A tryptophan, with its broad aromatic ring, was the most distinctive residue of this site, a helical surface that mixed hydrophobic side chains with acidic and basic ones. The target was an RNA polymerase sigma-70 region 2 domain-containing protein from Amnibacterium flavum, and the binder was a 65-residue minibinder.

Target sequence: MIRVSLRRVAPVPGRVLPHQPLDQLVVLIADGNRAALSQFYDRTAPRVLALVRGSLADDRHCESIAEAVFLEVWRNAGRYDPRAGEPLAWVLTLAREEVTARLSDSERNNGSPTR

Starting binder sequence: MSEDDAEIRALAERLERIEEEIERLLEREARGGGPSSGTEERLVRLILPLLVTRFRIYRYIRRRR

Predicted starting complex, target first:
Amino acid sequence: MIRVSLRRVAPVPGRVLPHQPLDQLVVLIADGNRAALSQFYDRTAPRVLALVRGSLADDRHCESIAEAVFLEVWRNAGRYDPRAGEPLAWVLTLAREEVTARLSDSERNNGSPTR
Amino acid sequence: MSEDDAEIRALAERLERIEEEIERLLEREARGGGPSSGTEERLVRLILPLLVTRFRIYRYIRRRR
Repeated sequence: MIRVSLRRVAPVPGRVLPHQPLDQLVVLIADGNRAALSQFYDRTAPRVLALVRGSLADDRHCESIAEAVFLEVWRNAGRYDPRAGEPLAWVLTLAREEVTARLSDSERNNGSPTR
Repeated sequence: MSEDDAEIRALAERLERIEEEIERLLEREARGGGPSSGTEERLVRLILPLLVTRFRIYRYIRRRR
């Protein structure tokens, strides 16, 4: 039921394969393929969430951080360089950066752009 | 009702609201002659919390079983 809206998205020519290599998913994401974003999320989110949870005490913030990380994946997939590392390492780097930014904001006590 | 059941219900209600917003956006896109770049990001901004919320429910259910 929940996936109905994603299935109704107009397909990109060529389907996302069940075990598409992650670097191919990033290429498809850069082309605007939302199903590729969904598969990339399904395959990497356990590792991203584990990293974020290990850095924070509050599970509710962990999930909003993960949302922000994957929005960055969507925005920056075209800039991903496979020579710089594997896609999993890339998304985990984005996750570390997001956690660091959130902890710095919390520590400064004026961390949200508005209060 | 237990705290766990209330949390599952809240997550399910959130999923329903997100799905409704996605349907509204897709319906507007169909009438408007296709997606714009702003529409695509708005759709992704709805899809991501849908995926996260579904993952949280699945994790929760597996823990209870």

All the structures and binding changes described here came from computational prediction, and none was observed in an experiment. Each trial was compared with the parent sequence, meaning the best design up to that point. At the outset this was the starting binder, which could not be placed on the target with confidence.

Trial 1 made E41R and V52H in the binder's second helix, and predicted affinity diminished. One change reversed a charge, and the other replaced a small hydrophobic side chain with a polar ring. Neither parent nor variant had a reliable pose, so there were no contacts to explain the loss, and both changes were dropped.

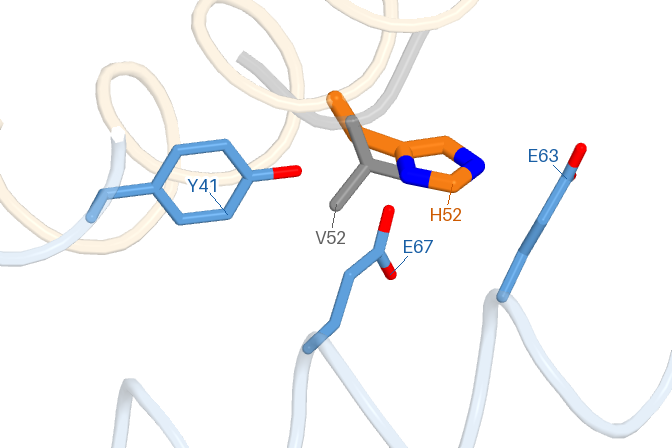
V52H near target Y41, E63 and E67, with the old side chain gray, the new one orange and the target's residues blue. Dashes in these pictures mark polar contacts in a single prediction; the description keeps to bonds found in a majority of the models.

When L51A was applied in trial 2, binding was expected to weaken. Alanine removed most of a hydrophobic side chain from the second helix. That might have cost packing surface, but the binder's placement was still too uncertain to say. L51 stayed.

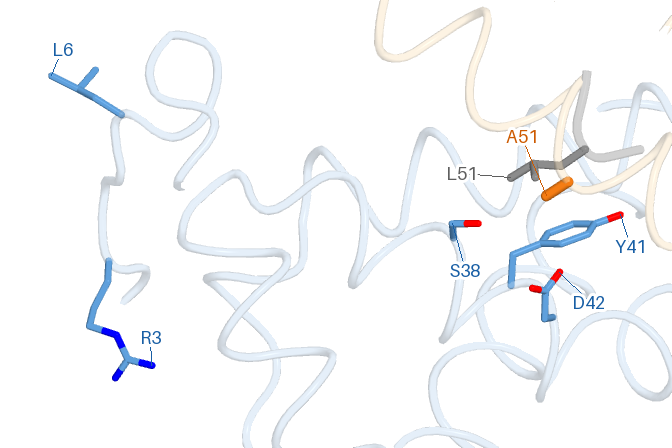
L51A with target R3, L6, S38, Y41 and D42.

Following L51I and R56A in trial 3, the target was predicted to be bound worse than by the parent sequence. Isoleucine moved the side chain's branch closer to the backbone, while alanine removed a positive charge. Again no trustworthy pose emerged to account for the result, and neither change was kept.

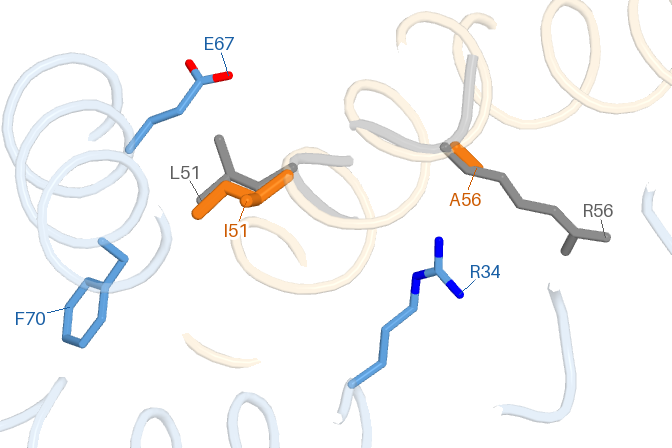
L51I and R56A with target R34, E67 and F70, the old binder laid onto the new pose.

Trial 4 combined V52S, F55R and R56Q, giving what was probably a far better binder. A confident pose appeared, with the second helix against the target. Binder S52 hydrogen-bonded to target E63 and E67 and packed against E67. Binder R55 formed a salt bridge with E63 and lay against target Y41 and L49, while binder Q56 only grazed E63.

The chemistry made sense for an acidic patch beside hydrophobic residues. Serine offers a small hydrogen-bond donor, and arginine can pack with its stem while its tip pairs with a carboxylate. The three changes arrived together, so none could be credited alone, and all entered the parent sequence.

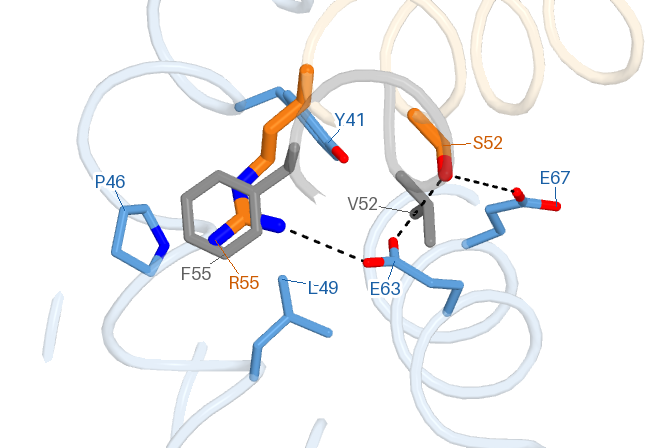
V52S and F55R with target Y41, P46, L49, E63 and E67.

Trial 5 assessed R45P, whose modelled binding was weaker than the parent's. Binder R45 had packed on target L71, although it sat near the like charge of target R75. Proline made no stable contact, the pose shifted, and binder V44 and L48 lost their packing on target L37 and E67, respectively. A new contact between binder L15 and target V4 did not make up for this. Lost packing and proline's tendency to disturb a helix probably outweighed any relief from repulsion, and R45 was retained.

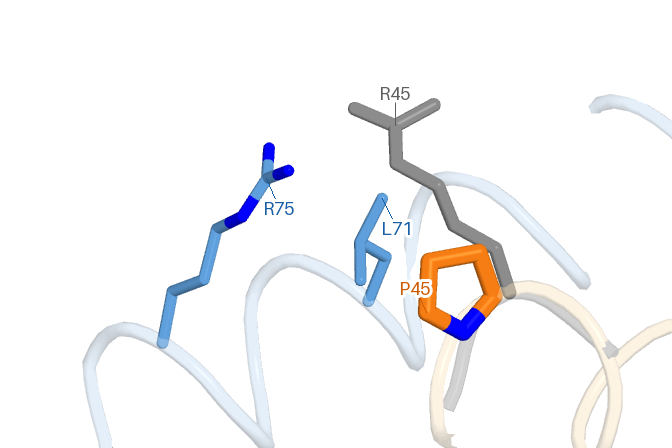
R45P with target L71 and R75.

With L48M in trial 6, predicted affinity fell. Binder L48 had rested on target E67, F70 and L71. In a shifted pose, methionine kept E67 and F70 but exchanged L71 for L37. Its longer, more flexible chain may have fitted this hydrophobic patch less well, though the contacts alone did not settle the matter. Leucine stayed.

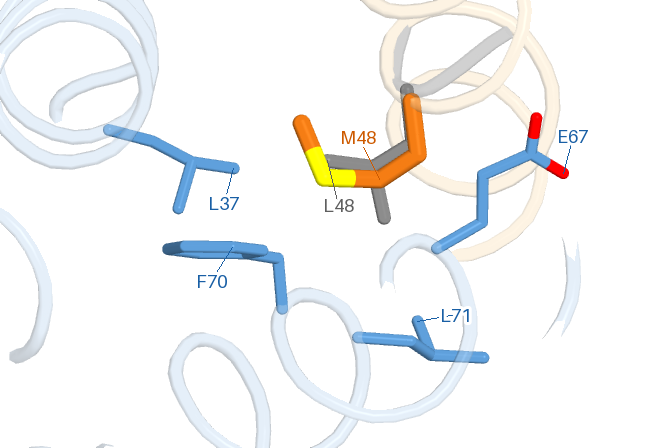
L48M with target L37, E67, F70 and L71.

When P49Q was applied in trial 7, binding was expected to strengthen. Binder P49 had only brushed target E67, whereas glutamine packed against it and formed a hydrogen bond. The pose shifted: binder L48 moved from target E67 to L37, binder V44 left L37, and binder S52 lost its hydrogen bond to E67. The gain might have come from glutamine's amide, from removing a proline within the helix, or from both. P49Q was carried forward.

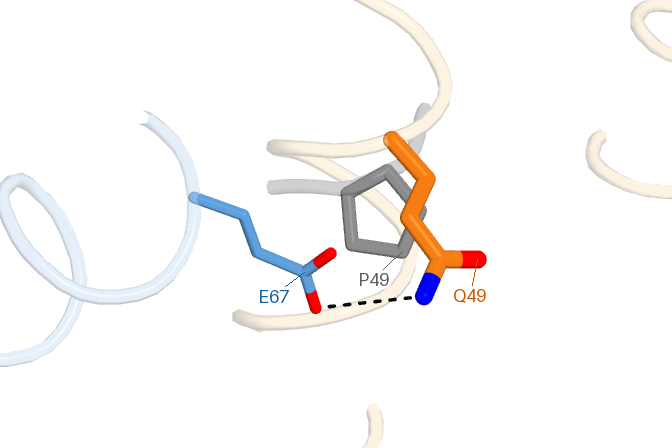
P49Q with target E67.

Following V44E, R45K and Q49Y in trial 8, predicted binding was far worse. In the parent, binder V44 had packed on the target's tryptophan, W74, binder R45 on L71, and binder Q49 on E67. The variant had no dependable pose at all. A carboxylate in place of valine could have been a poor partner for the aromatic ring, and tyrosine might not have fitted where glutamine had. Their effects could not be separated from that of the shorter lysine, and all three were discarded.

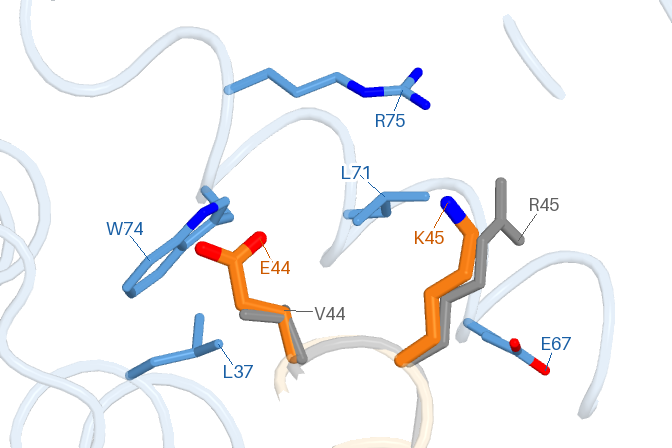
V44E and R45K with target L37, E67, L71, W74 and R75, the variant laid onto the earlier design's pose.

Trial 9 made D5E, probably a neutral change for binding. This position in the binder's first helix had no lasting contact with the target before or after. Lengthening an acidic side chain away from the interface gave little reason for a difference, and the parent sequence stood.

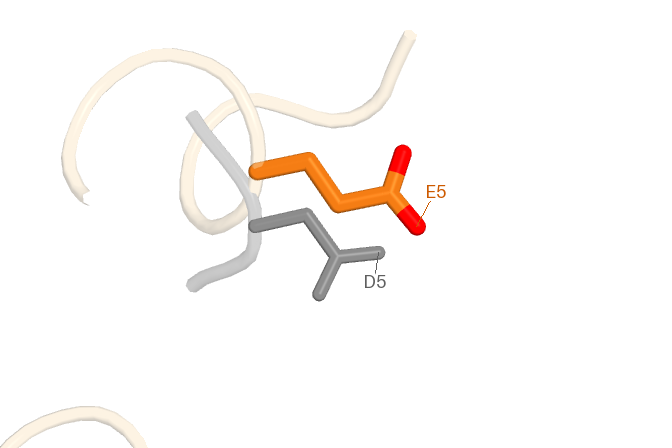
D5E, with no target residue close enough to be drawn.

Trial 10 assessed L48V, whose computed binding was about on par with the parent's. Binder L48 had packed on target L37, F70 and L71, while the smaller valine touched E67 and F70. Binder S52 took over the hydrogen bond and packing to E67 from binder Q49. Elsewhere, binder E41 lost target L71 and binder L26 gained target V9. These exchanges apparently balanced, which showed that the Q49 hydrogen bond was replaceable. The change was not adopted.

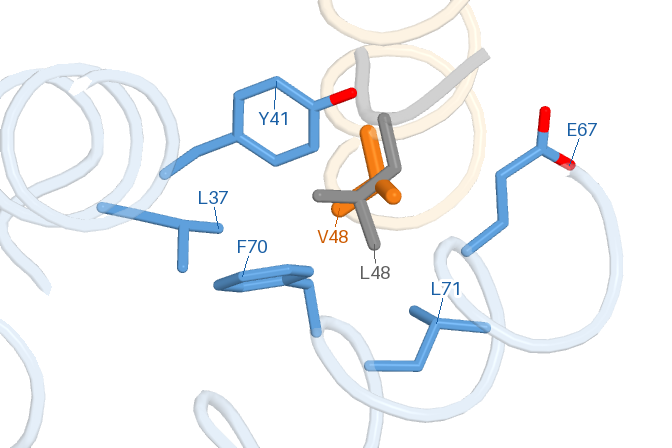
L48V with target L37, Y41, E67, F70 and L71.

With L43F and L48P in trial 11, predicted affinity dropped steeply. Binder L43 had packed against target R34, and binder L48 against L37, F70 and L71, but the variant could no longer be placed reliably. Proline in the middle of the binding helix was a plausible cause, since it cannot donate a backbone hydrogen bond. The bulkier phenylalanine could also have contributed. Both leucines stayed.

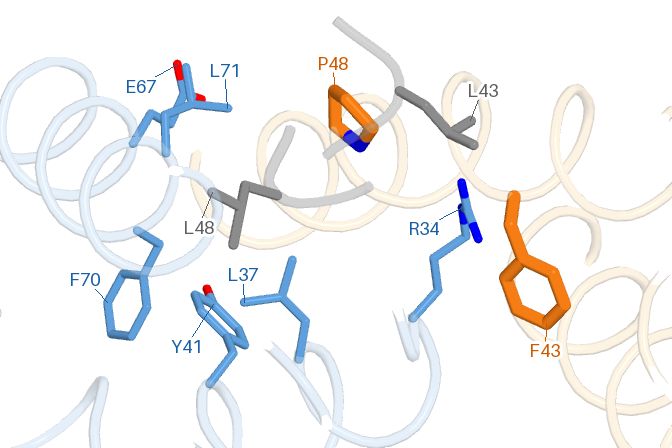
L48P and L43F with target R34, L37, Y41, E67, F70 and L71.

When I18L and R59E were applied in trial 12, binding was expected to strengthen. Binder position 18, in the first helix, made no steady target contact with either side chain. Binder R59 had sat close to target R53, and glutamate removed that pairing of positive charges without forming a lasting contact of its own. Binder R55 also gained a hydrogen bond to target Y41. Relief of repulsion was a reasonable explanation, although I18L was never tried separately. Both changes joined the parent sequence.

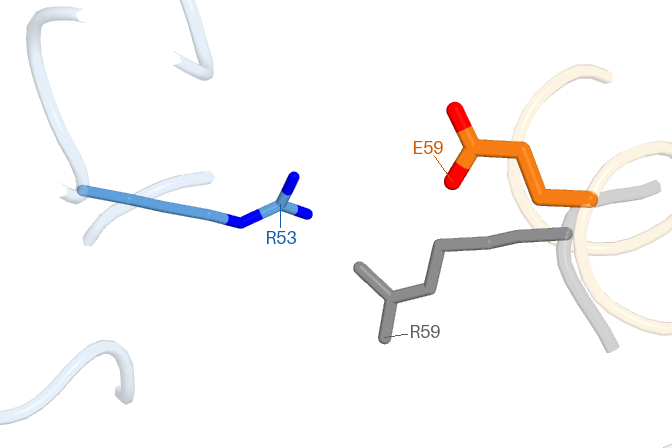
R59E with target R53.

Following I8V and Q56L in trial 13, the target was predicted to be bound about as well as before. Binder position 8 stayed out of steady contact, and leucine at binder position 56 packed on target E63 just as glutamine had. That contact seemed not to need a polar group. Neither change was kept.

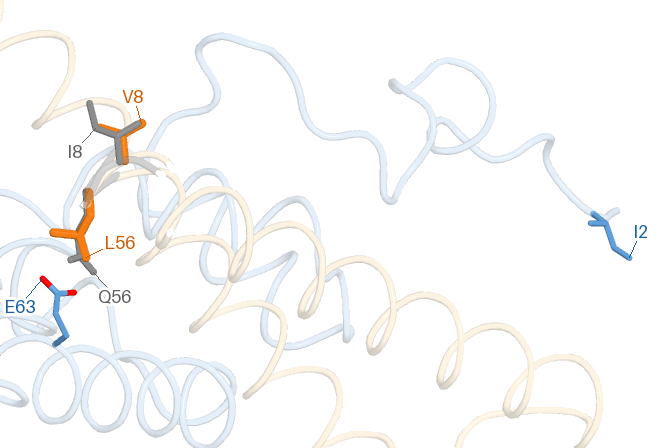
Q56L and I8V with target I2 and E63.

Trial 14 made L48I, probably a neutral change for affinity. Isoleucine kept leucine's contacts with target L37, F70 and L71 and added E67. Meanwhile, binder R45 lost its packing on L71, and binder Q49 lost both its packing and its hydrogen bond to E67. The patch appeared to accept different branched hydrophobic side chains, with the neighbors adjusting around them. The parent kept L48.

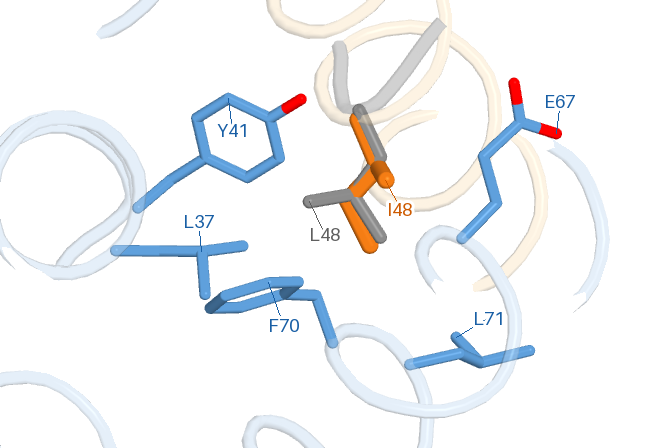
L48I with target L37, Y41, E67, F70 and L71.

Trial 15 assessed E29L, E41H and S52D together, and modelled binding was far weaker than the parent's. Binder E29, in the first helix, lost its salt bridge to target R34. Histidine at binder position 41 still packed on target L71 but lacked glutamate's salt bridge to R75. Aspartate at binder position 52 put a negative charge beside target E63, where serine had made a hydrogen bond.

The pose shifted as well, costing binder R55 its hydrogen bond to target Y41 and binder Q56 its packing on E63, though binder R45 moved away from target R75. Each change worsened the charge match, which probably explained the large loss, but their shares were unknown. All were rejected.

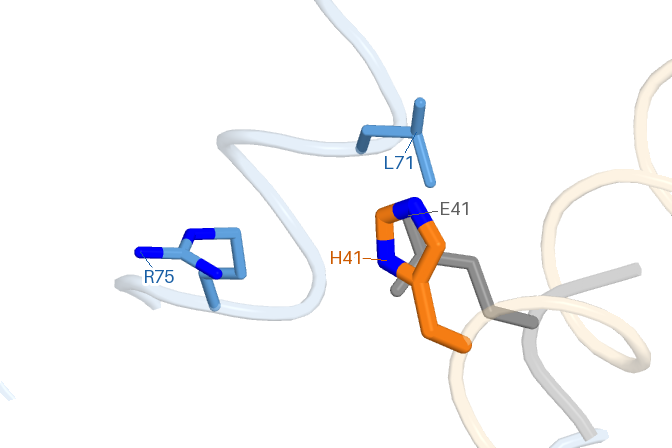
E41H with target L71 and R75.

With E23Y, E29S and S52V in trial 16, predicted affinity diminished. Binder position 23 had no steady target contact either way, and serine at binder position 29 gave up the salt bridge to target R34. Valine at binder position 52 packed on target Y41 and E63 but could not replace serine's hydrogen bond. In the shifted pose, binder R55 gained packing on target P46 and moved away from R53, but lost its salt bridge to E63 and hydrogen bond to Y41. The new packing seemed a poor trade for those polar contacts, and the parent sequence was unchanged.

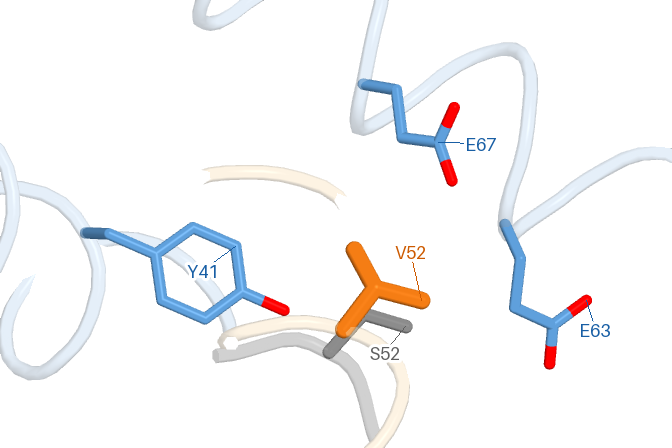
S52V with target Y41, E63 and E67.

The best design overall was the one from trial 12, carrying I18L, P49Q, V52S, F55R, R56Q and R59E. It had a confidently modelled interface and was predicted to bind far better than the starting binder.

Final binder sequence: MSEDDAEIRALAERLERLEEEIERLLEREARGGGPSSGTEERLVRLILQLLSTRRQIYEYIRRRR

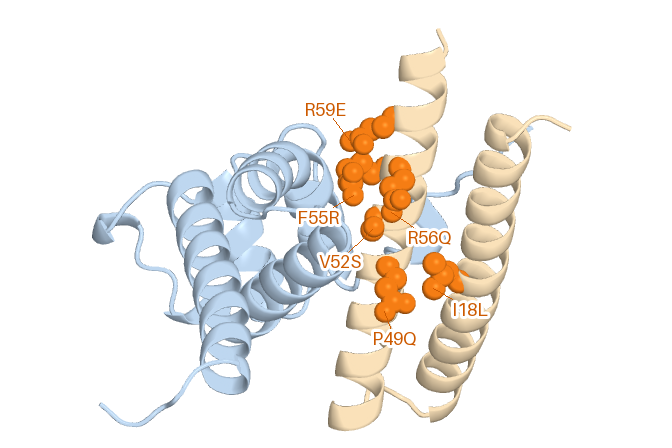
The whole final complex, with the target pale blue, the binder pale orange and the side chains that differ from the start as orange spheres.

For this target, the predictions favored a helix with hydrophobic side chains along its binding face and matched charges around them. Binder L48 sat on target L37, F70 and L71, where isoleucine or valine served about as well. Binder V44 and E40 lay against target W74, L43 and I47 against target R34, and L51 against target S38 and Y41, although most of these were never varied alone.

At the target's acidic patch, the favored binder residues were a small hydrogen-bond donor, S52, and a long cation, R55, for E63, with Q49 and R45 facing E67. Position 56 accepted glutamine or leucine. Acidic binder residues E29 and E41 paired with target R34 and R75, and binder R54 paired with target D42.

The predictions argued against proline in the binding stretch of the helix and methionine at binder position 48. With less certainty, because those changes came in groups, they also disfavored an acid at binder position 44 or 52, a positive charge at 59 beside target R53, and the loss of the salt bridges from binder positions 29 and 41.